Target, a YbhB/YbcL family Raf kinase inhibitor-like protein from Lacticaseibacillus: MSSLLVSSPDFRDGHTMRYANSAWGGDQSPEIHVMGIPARTATMAVTMVDADVLGHRTLPHWVIWNIDPRDRIPSHILPGAHVNEIAGAIQGDVLGRHGYRGPKPTWLRRVTHHYVFTVYALDTRLPLPSGASYHDFMRSIHGHVLRYGSLTGLFSPANK

Starting design, a 64-residue minibinder: QTLEDRYFYEDDKYVYIFFEGKFIPIEKSNAKEAKKALSKKFNVDNLTDDQWLLLTILYFVIND

Predicted structure:
């Protein structure tokens, strides 16, 4: 198996995310299910990015790492450098928040955007401090990724 | 790109970001400190659209 299989009970891959997952519905992170985790996985991480900012730019909406291997990541992980819902996990900085930022319909997001969740299975625990950026996270995992997989949600102004 | 051009542009030293009705210059070498300072000033749990854009463009400048 060359990739993790990533899914959510909140929405199907390639389909509209729930209102609750958006900024309108309270920035509730979706529940994430993962299959195919390699036996030698030391930690897992999740990122979420908006792939379509200003038509083509990628903006991080969530970075969380040092998750002990598990096939279920619970919904509604609260903001904070440390994650009460998952002992040991740490959240990175997303525009000043240490936590999940859902889709935010704005005048810049007048069309449907693709929000890509990526789950990484890593061979190490990351030494990143709390509040590290998405860029810092991506640099830190270089050479440590055993497997990864993605899940894409859609969101648009018409969903309000 | 057409949407992008309406909201920011740059030269060798500065990024010019549309904010509250006008383009404001931010020196690219100071983008990280500017973003940090603005994040302290703004309510990051309830950013206005203009504030969101400003922080987002600074993120792009910092990570390019």
């Amino acid at each position: 198996m060359s990739s993790l299989l990533v899914s959510s009970p909140d929405f199907r891959d390639g389909h509209t995310m729930r209102y609750a997952n958006s900024a309108w519905g309270g920035d509730q992170s979706p529940e994430i299910h993962v299959m195919g985790i390699p036996a030698r996985t030391a930690t897992m991480a999740v990122t979420m990015v908006d792939a379509d900012v200003l038509g083509h730019r990628t903006l991080p909406h969530w970075v969380i790492w040092n998750i002990d291997p598990r096939d279920r990541i619970p919904s509604h992980i609260l903001p904070g450098a440390h994650v009460n819902e998952i002992a040991g996990a740490i959240q990175g900085d997303v525009l000043g928040r240490h936590g999940y930022r859902g889709p935010k319909p704005t005048w810049l997001r007048r069309v449907t955007h693709h929000y890509v969740f990526t789950v990484y299975a890593l061979d190490t625990r990351l030494p990143l401090p709390s509040g590290a950026s998405y860029h810092d996270f991506m640099r830190s995992i270089h050479g440590h990724v055993l497997r990864y997989g993605s899940l894409t949600g859609l969101f648009s102004p018409a969903n309000k | 790109q057409t949407l992008e051009d309406r909201y920011f542009y740059e030269d060798d030293k500065y990024v010019y970001i549309f904010f509250e009705g006008k383009f404001i210059p931010i020196e690219k070498s100071n983008a990280k400190e500017a973003k940090k300072a603005l994040s302290k000033k703004f309510n990051v749990d309830n950013l206005t659209d203009d504030q969101w854009l400003l922080l987002t463009i600074l993120y792009f400048v910092i990570n390019d």

The site on the target consists mostly of loops, spanning Val53 to Thr58, Asp93 to Arg101 and Lys104 to Arg109. Leu59 to His61 lie in a strand, and Tyr134 and His135 in a helix. All structures and outcomes here come from computer prediction, and none is measured. Each round mutates the template, meaning the best design so far.

## Round 1: Positions 4 and 59

Problem: Binder Glu4, in helix 1, touches target Leu54, hydrogen-bonds to His56 and forms a salt bridge with Arg57. Binder Tyr59, in helix 3, rests on target Leu59 and Pro60. What do Glu4Ile and Tyr59Glu do?

Solution: Computed binding goes down, so the template stays. Ile4 meets target Leu54 and Leu108 but cannot make polar bonds, while Glu59 only grazes target Ser133 and His135. Either the lost charge pair or the lost ring could be responsible.

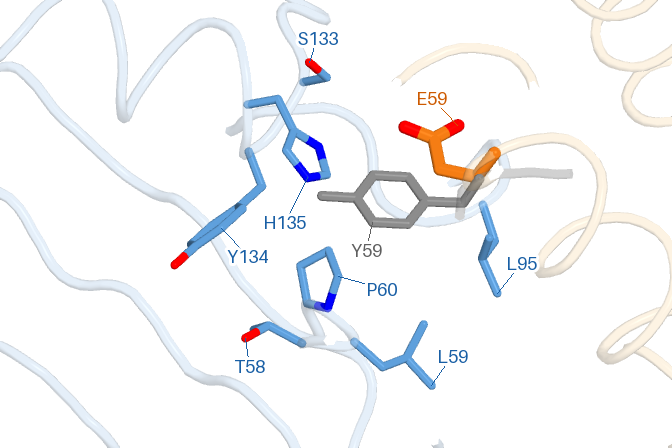
Tyr59Glu near target Leu59, Pro60 and His135, with the old side chain gray, the new one orange and target residues blue. Each close-up shows one of several predicted models, with close polar atoms joined by dashes; only those that persist from model to model count as bonds in the text.

## Round 2: Positions 52 and 53

Problem: In binder helix 3, Trp52 contacts target Leu59, Leu95, Lys104 and Arg109, and Leu53 contacts target Trp107 and Leu108. How do Trp52Tyr and Leu53Asn fare?

Solution: The pair is predicted to stabilize the complex and enters the template. Tyr52 gives up target Leu59 but hydrogen-bonds to Arg109. Asn53 retains its neighbors and hydrogen-bonds to target Thr106. Adding polar bonds while preserving most packing probably outweighs a lost salt bridge from binder Lys35 to target Asp93, though neither mutation can be credited alone.

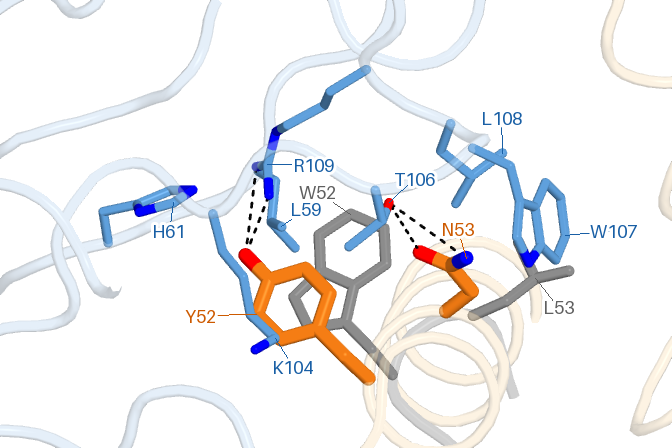
Trp52Tyr and Leu53Asn with target Lys104, Thr106, Trp107 and Arg109.

## Round 3: Position 52

Problem: Binder Tyr52 lies against target Leu95, Lys104 and Arg109, hydrogen-bonding to the last. What follows from Tyr52Lys?

Solution: It is predicted to be strongly deleterious and is discarded. The binder has no reliable modelled placement. Lysine likely suffers from lacking a broad ring and from bringing positive charge near target Lys104 and Arg109.

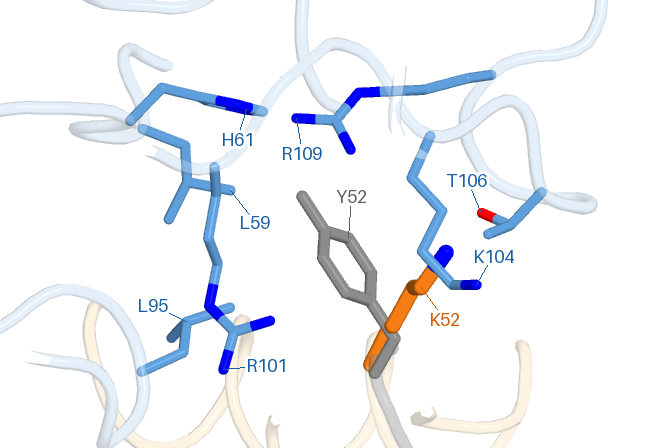
Tyr52Lys, overlaid on the earlier design's pose, with target Leu95, Lys104 and Arg109.

## Round 4: Positions 7 and 59

Problem: Binder Tyr7, in helix 1, touches target Trp107. Binder Tyr59 covers target Leu59, Pro60 and His135, and now hydrogen-bonds to that histidine. What is the effect of Tyr7Phe with Tyr59Gln?

Solution: Computed binding goes down sharply, and the template is unchanged. Phe7 still touches target Trp107, whereas Gln59 finds no lasting partner. This points toward the missing ring at 59, without excluding a role for the hydroxyl at 7.

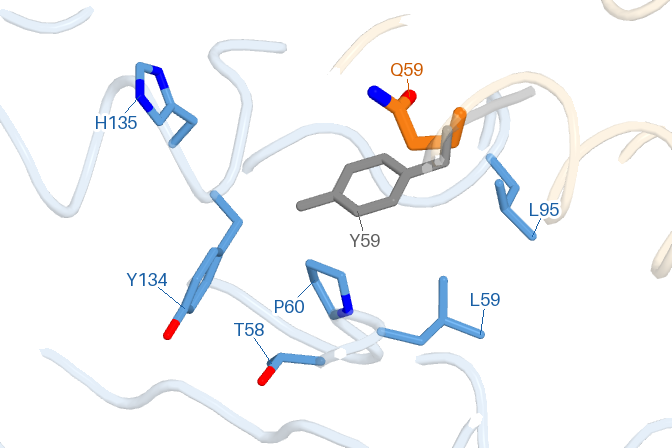
Tyr59Gln beside target Leu59, Pro60 and His135.

## Round 5: Positions 55 and 59

Problem: Binder Leu55, in helix 3, sits against target Leu95, while binder Tyr59 spans target Leu59, Pro60 and His135. How does the design respond to Leu55Lys and Tyr59Val?

Solution: The pair is predicted to destabilize the complex greatly and is dropped. The modelled arrangement is too uncertain to assign contacts. Plausibly, a charge suits the nonpolar target Leu95 poorly, and valine lacks tyrosine's reach and hydroxyl.

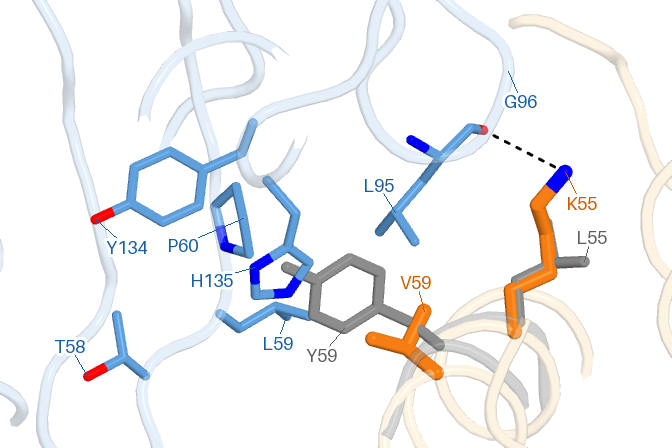
Tyr59Val and Leu55Lys with target Leu59, Pro60, Leu95 and His135.

## Round 6: Position 39

Problem: Binder Ser39, in helix 2, has no consistent contact with the target. What does Ser39Glu change?

Solution: Computed binding goes up, and Glu39 joins the template. It reaches target Leu95 and Gly96 and hydrogen-bonds to the Gly96 backbone. Elsewhere, binder Tyr7 gains a hydrogen bond to the backbone of target Leu108, while binder Tyr52 loses Arg109. Glutamate's length and hydrogen bonding apparently outweigh the like charge of nearby target Asp93.

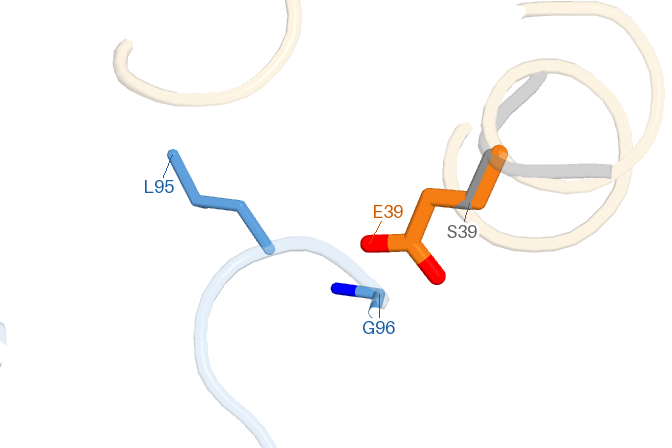
Ser39Glu next to target Leu95 and Gly96.

## Round 7: Position 63

Problem: Binder Asn63, at the end of helix 3, touches and hydrogen-bonds to target His135. What comes of Asn63Tyr?

Solution: The mutation is predicted to be neutral, and the template keeps Asn63. Tyr63 leans on target His135 without the hydrogen bond. Ring packing may compensate, or the small contact gains and losses elsewhere may even things out.

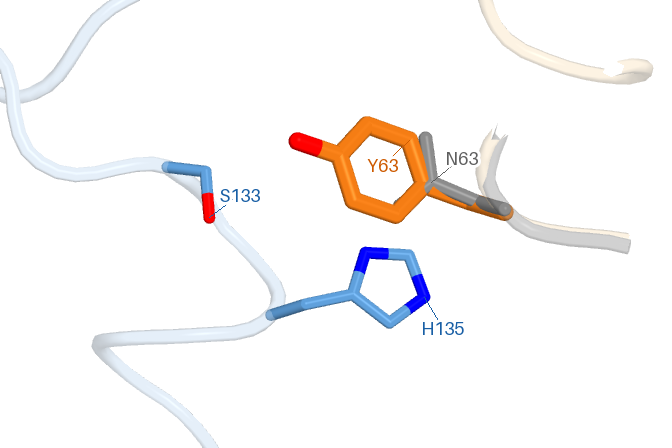
Asn63Tyr with target Ser133 and His135.

## Round 8: Positions 44 and 55

Problem: Binder Val44, in a loop, touches target Gly96 and makes a backbone hydrogen bond with Arg101. Binder Leu55 contacts target Leu95. Where do Val44Glu and Leu55Met lead?

Solution: They are predicted to destabilize the complex and are not kept. Both positions preserve their contacts, and Glu44 adds target Arg97. However, binder Tyr7 and Glu39 lose their hydrogen bonds to the target backbone, so the cost may be an indirect change in fit.

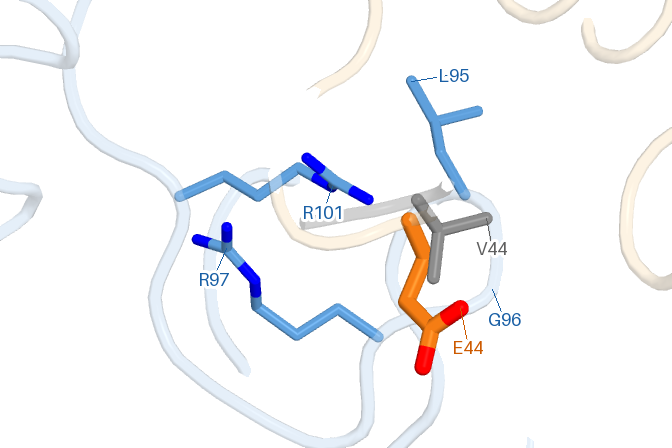
Val44Glu among target Gly96, Arg97 and Arg101.

## Round 9: Positions 39 and 53

Problem: Binder Glu39 touches target Leu95 and hydrogen-bonds to the Gly96 backbone. Binder Asn53 touches target Trp107 and hydrogen-bonds to Thr106. What happens with Glu39Ile and Asn53Leu?

Solution: Computed binding goes down, leaving the template as it is. Ile39 retains only target Gly96, and Leu53 makes no stable contact. Neither hydrocarbon side chain can hydrogen-bond, which likely explains the decline, although their shares are unknown.

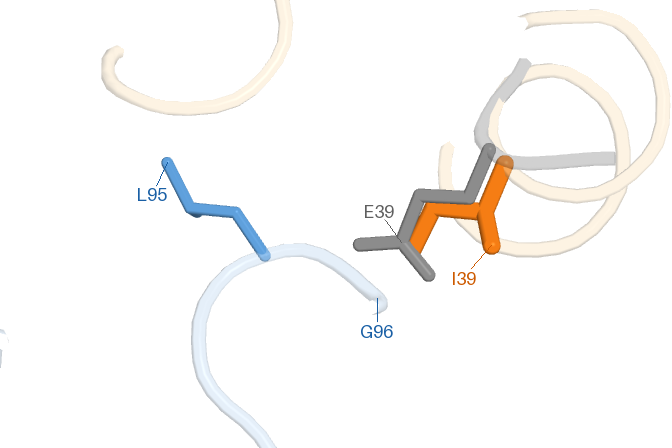
Glu39Ile beside target Leu95 and Gly96.

## Round 10: Position 55

Problem: Binder Leu55 has target Leu95 as its sole partner. What does swapping it for an isomer, Leu55Ile, do?

Solution: The swap is predicted to be deleterious, so Leu55 remains. Ile55 still meets target Leu95, but binder Tyr7 and Glu39 again lose their hydrogen bonds to the target backbone. Leucine's particular shape may seat helix 3 best, since isoleucine branches closer to the main chain.

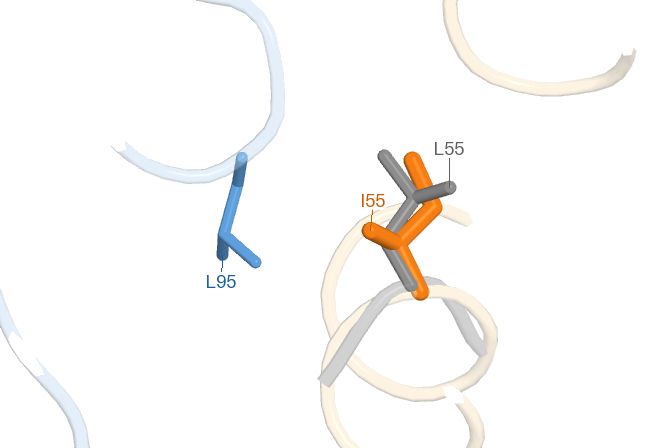
Leu55Ile against target Leu95.

## Round 11: Positions 6 and 30

Problem: Neither binder Arg6, in helix 1, nor binder Asn30, in a loop, regularly touches the target. What results from Arg6Tyr and Asn30Lys?

Solution: The pair is predicted to be beneficial, and both mutations pass into the template. Tyr6 settles against target Leu108, while Lys30 stays out of contact. An aromatic ring covering that leucine is the likelier explanation, though it is not tested separately.

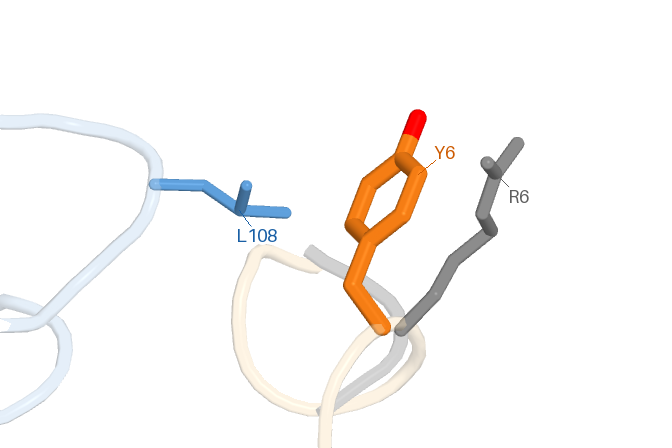
Arg6Tyr with target Leu108.

## Round 12: Positions 7 and 60

Problem: Binder Tyr7 contacts target Leu54, Trp107 and Leu108, hydrogen-bonding to the Leu108 backbone. Binder Phe60, in helix 3, nestles among target Val53, Arg57 and Leu59. How do Tyr7Ile and Phe60Tyr perform?

Solution: Computed binding goes down steeply, and the template stands. Ile7 keeps only its packing with target Leu108, and Tyr60 loses target Leu59. Binder Leu3 and Glu4 also shed contacts. Removing the ring at 7 may loosen helix 1, and a hydroxyl at 60 may fit its largely nonpolar surroundings poorly.

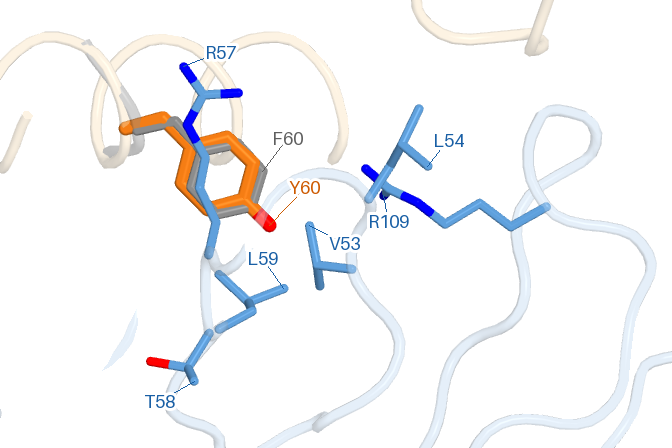
Phe60Tyr among target Val53, Arg57 and Leu59.

## Round 13: Positions 39 and 55

Problem: Binder Glu39 hydrogen-bonds to the backbone of target Gly96, close to Asp93, and binder Leu55 touches target Leu95. What do Glu39Arg and Leu55Ile do together?

Solution: They are predicted to be highly deleterious and are set aside. No trustworthy binding arrangement emerges. Leu55Ile alone costs less in round 10, albeit on an earlier template, so Arg39 probably adds harm despite being opposite in charge to target Asp93.

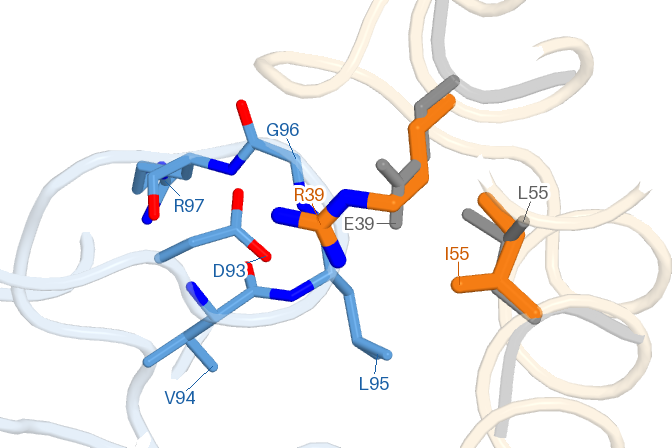
Glu39Arg and Leu55Ile, overlaid on the earlier design's pose, with target Asp93, Leu95 and Gly96.

## Round 14: Positions 39 and 56

Problem: Binder Glu39 lies along target Leu95 and Gly96, and binder Thr56, in helix 3, fits between target Leu59 and Trp107. What is the outcome of Glu39Lys with Thr56Ile?

Solution: The mutations are predicted to destabilize the complex severely, so neither is adopted. The binder's position is uncertain, leaving no contacts to interpret. Lysine cannot accept a hydrogen bond as glutamate does, and the bulkier isoleucine might crowd its neighbors.

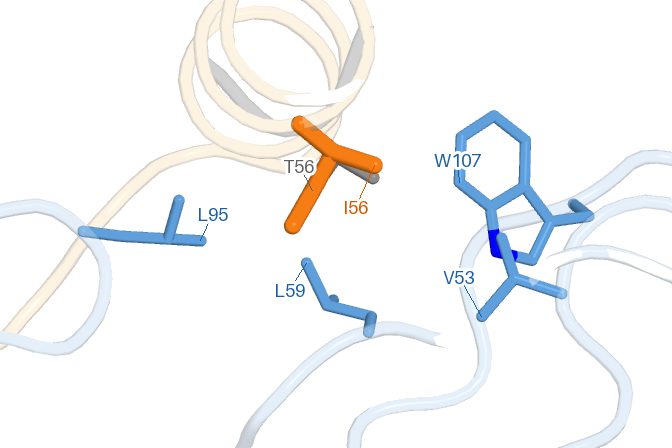
Thr56Ile, overlaid on the earlier design's pose, with target Leu59 and Trp107.

## Round 15: Positions 39 and 60

Problem: Binder Glu39 engages target Leu95 and Gly96, while binder Phe60 engages target Val53, Arg57 and Leu59. How do Glu39Val and Phe60Asp affect the complex?

Solution: Computed binding goes down by a wide margin, and the template is retained. The binder shifts, with Val39 just brushing target Leu95 and Gly96, and Asp60 just brushing target His56. Both replacements seem too short, and aspartate offers little nonpolar surface.

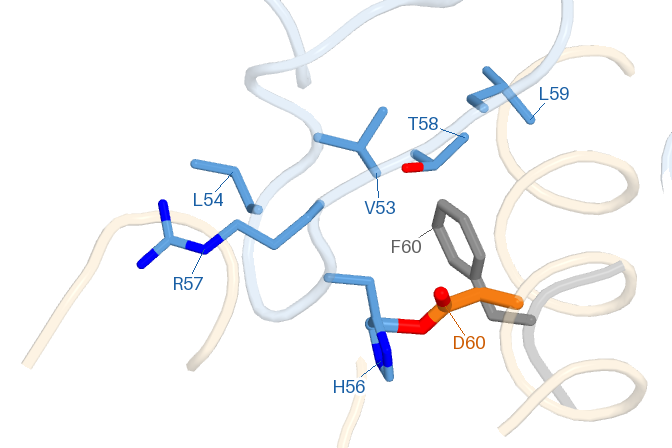
Phe60Asp near target Val53, His56, Arg57 and Leu59.

## Round 16: Positions 49 and 53

Problem: Binder Asp49, in helix 3, forms a salt bridge with target Lys104 and touches Thr106. Binder Asn53 hydrogen-bonds to that threonine and touches target Trp107. What do Asp49His and Asn53His bring?

Solution: A strongly deleterious effect is predicted, and both are rejected. His49 keeps only target Thr106, His53 has no persistent contact, and the contacts of binder helix 1 rearrange. The mostly uncharged, bulkier histidines probably cannot replace the salt bridge and hydrogen bond.

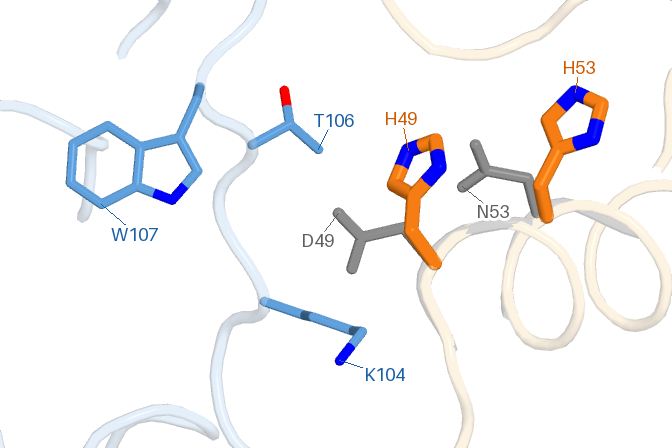
Asp49His and Asn53His with target Lys104, Thr106 and Trp107.

## The final design

The best design comes from round 11 and carries Arg6Tyr, Asn30Lys, Ser39Glu, Trp52Tyr and Leu53Asn. Its computed binding is far above the starting design's, with a confidently modelled interface.

Final sequence: QTLEDYYFYEDDKYVYIFFEGKFIPIEKSKAKEAKKALEKKFNVDNLTDDQYNLLTILYFVIND

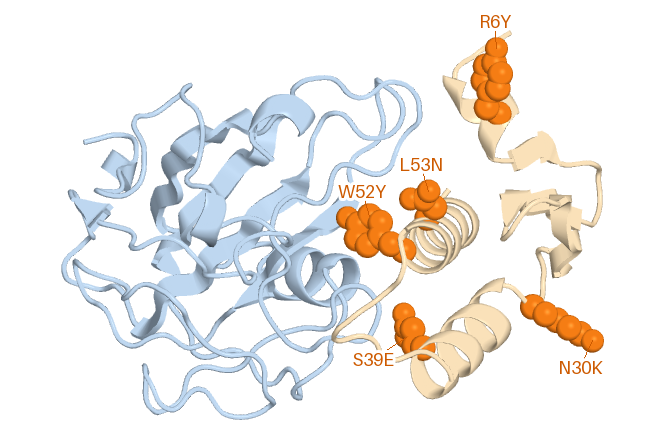
The whole final complex, with the target pale blue, the binder pale orange and side chains that differ from the start as orange spheres.

## What this target wants

The predictions favor aromatic side chains on the target's nonpolar patches. Binder Tyr6 and Tyr7 cover target Leu108, with Tyr7 also reaching Leu54 and Trp107. In helix 3, binder Tyr52 lies on target Leu95 and Lys104 and now hydrogen-bonds to His61, binder Tyr59 spans target Leu59, Pro60 and His135, and binder Phe60 meets target Val53 and Leu59. Binder position 55 prefers leucine against target Leu95, while position 63 accepts asparagine or tyrosine.

Well-placed polar groups complete the modelled interface. Binder Glu4, Asp45 and Asp49 pair with target Arg57, Arg97 and Lys104, respectively. Binder Glu39 hydrogen-bonds to the backbone of target Gly96, and binder Asn53 to target Thr106.

The predictions disfavor lysine at binder position 52 and isoleucine at 55. With less certainty, because those mutations come in pairs, they also argue against losing the rings at 7, 59 or 60, removing the acids at 4 or 49, and placing basic or purely hydrocarbon side chains at 39.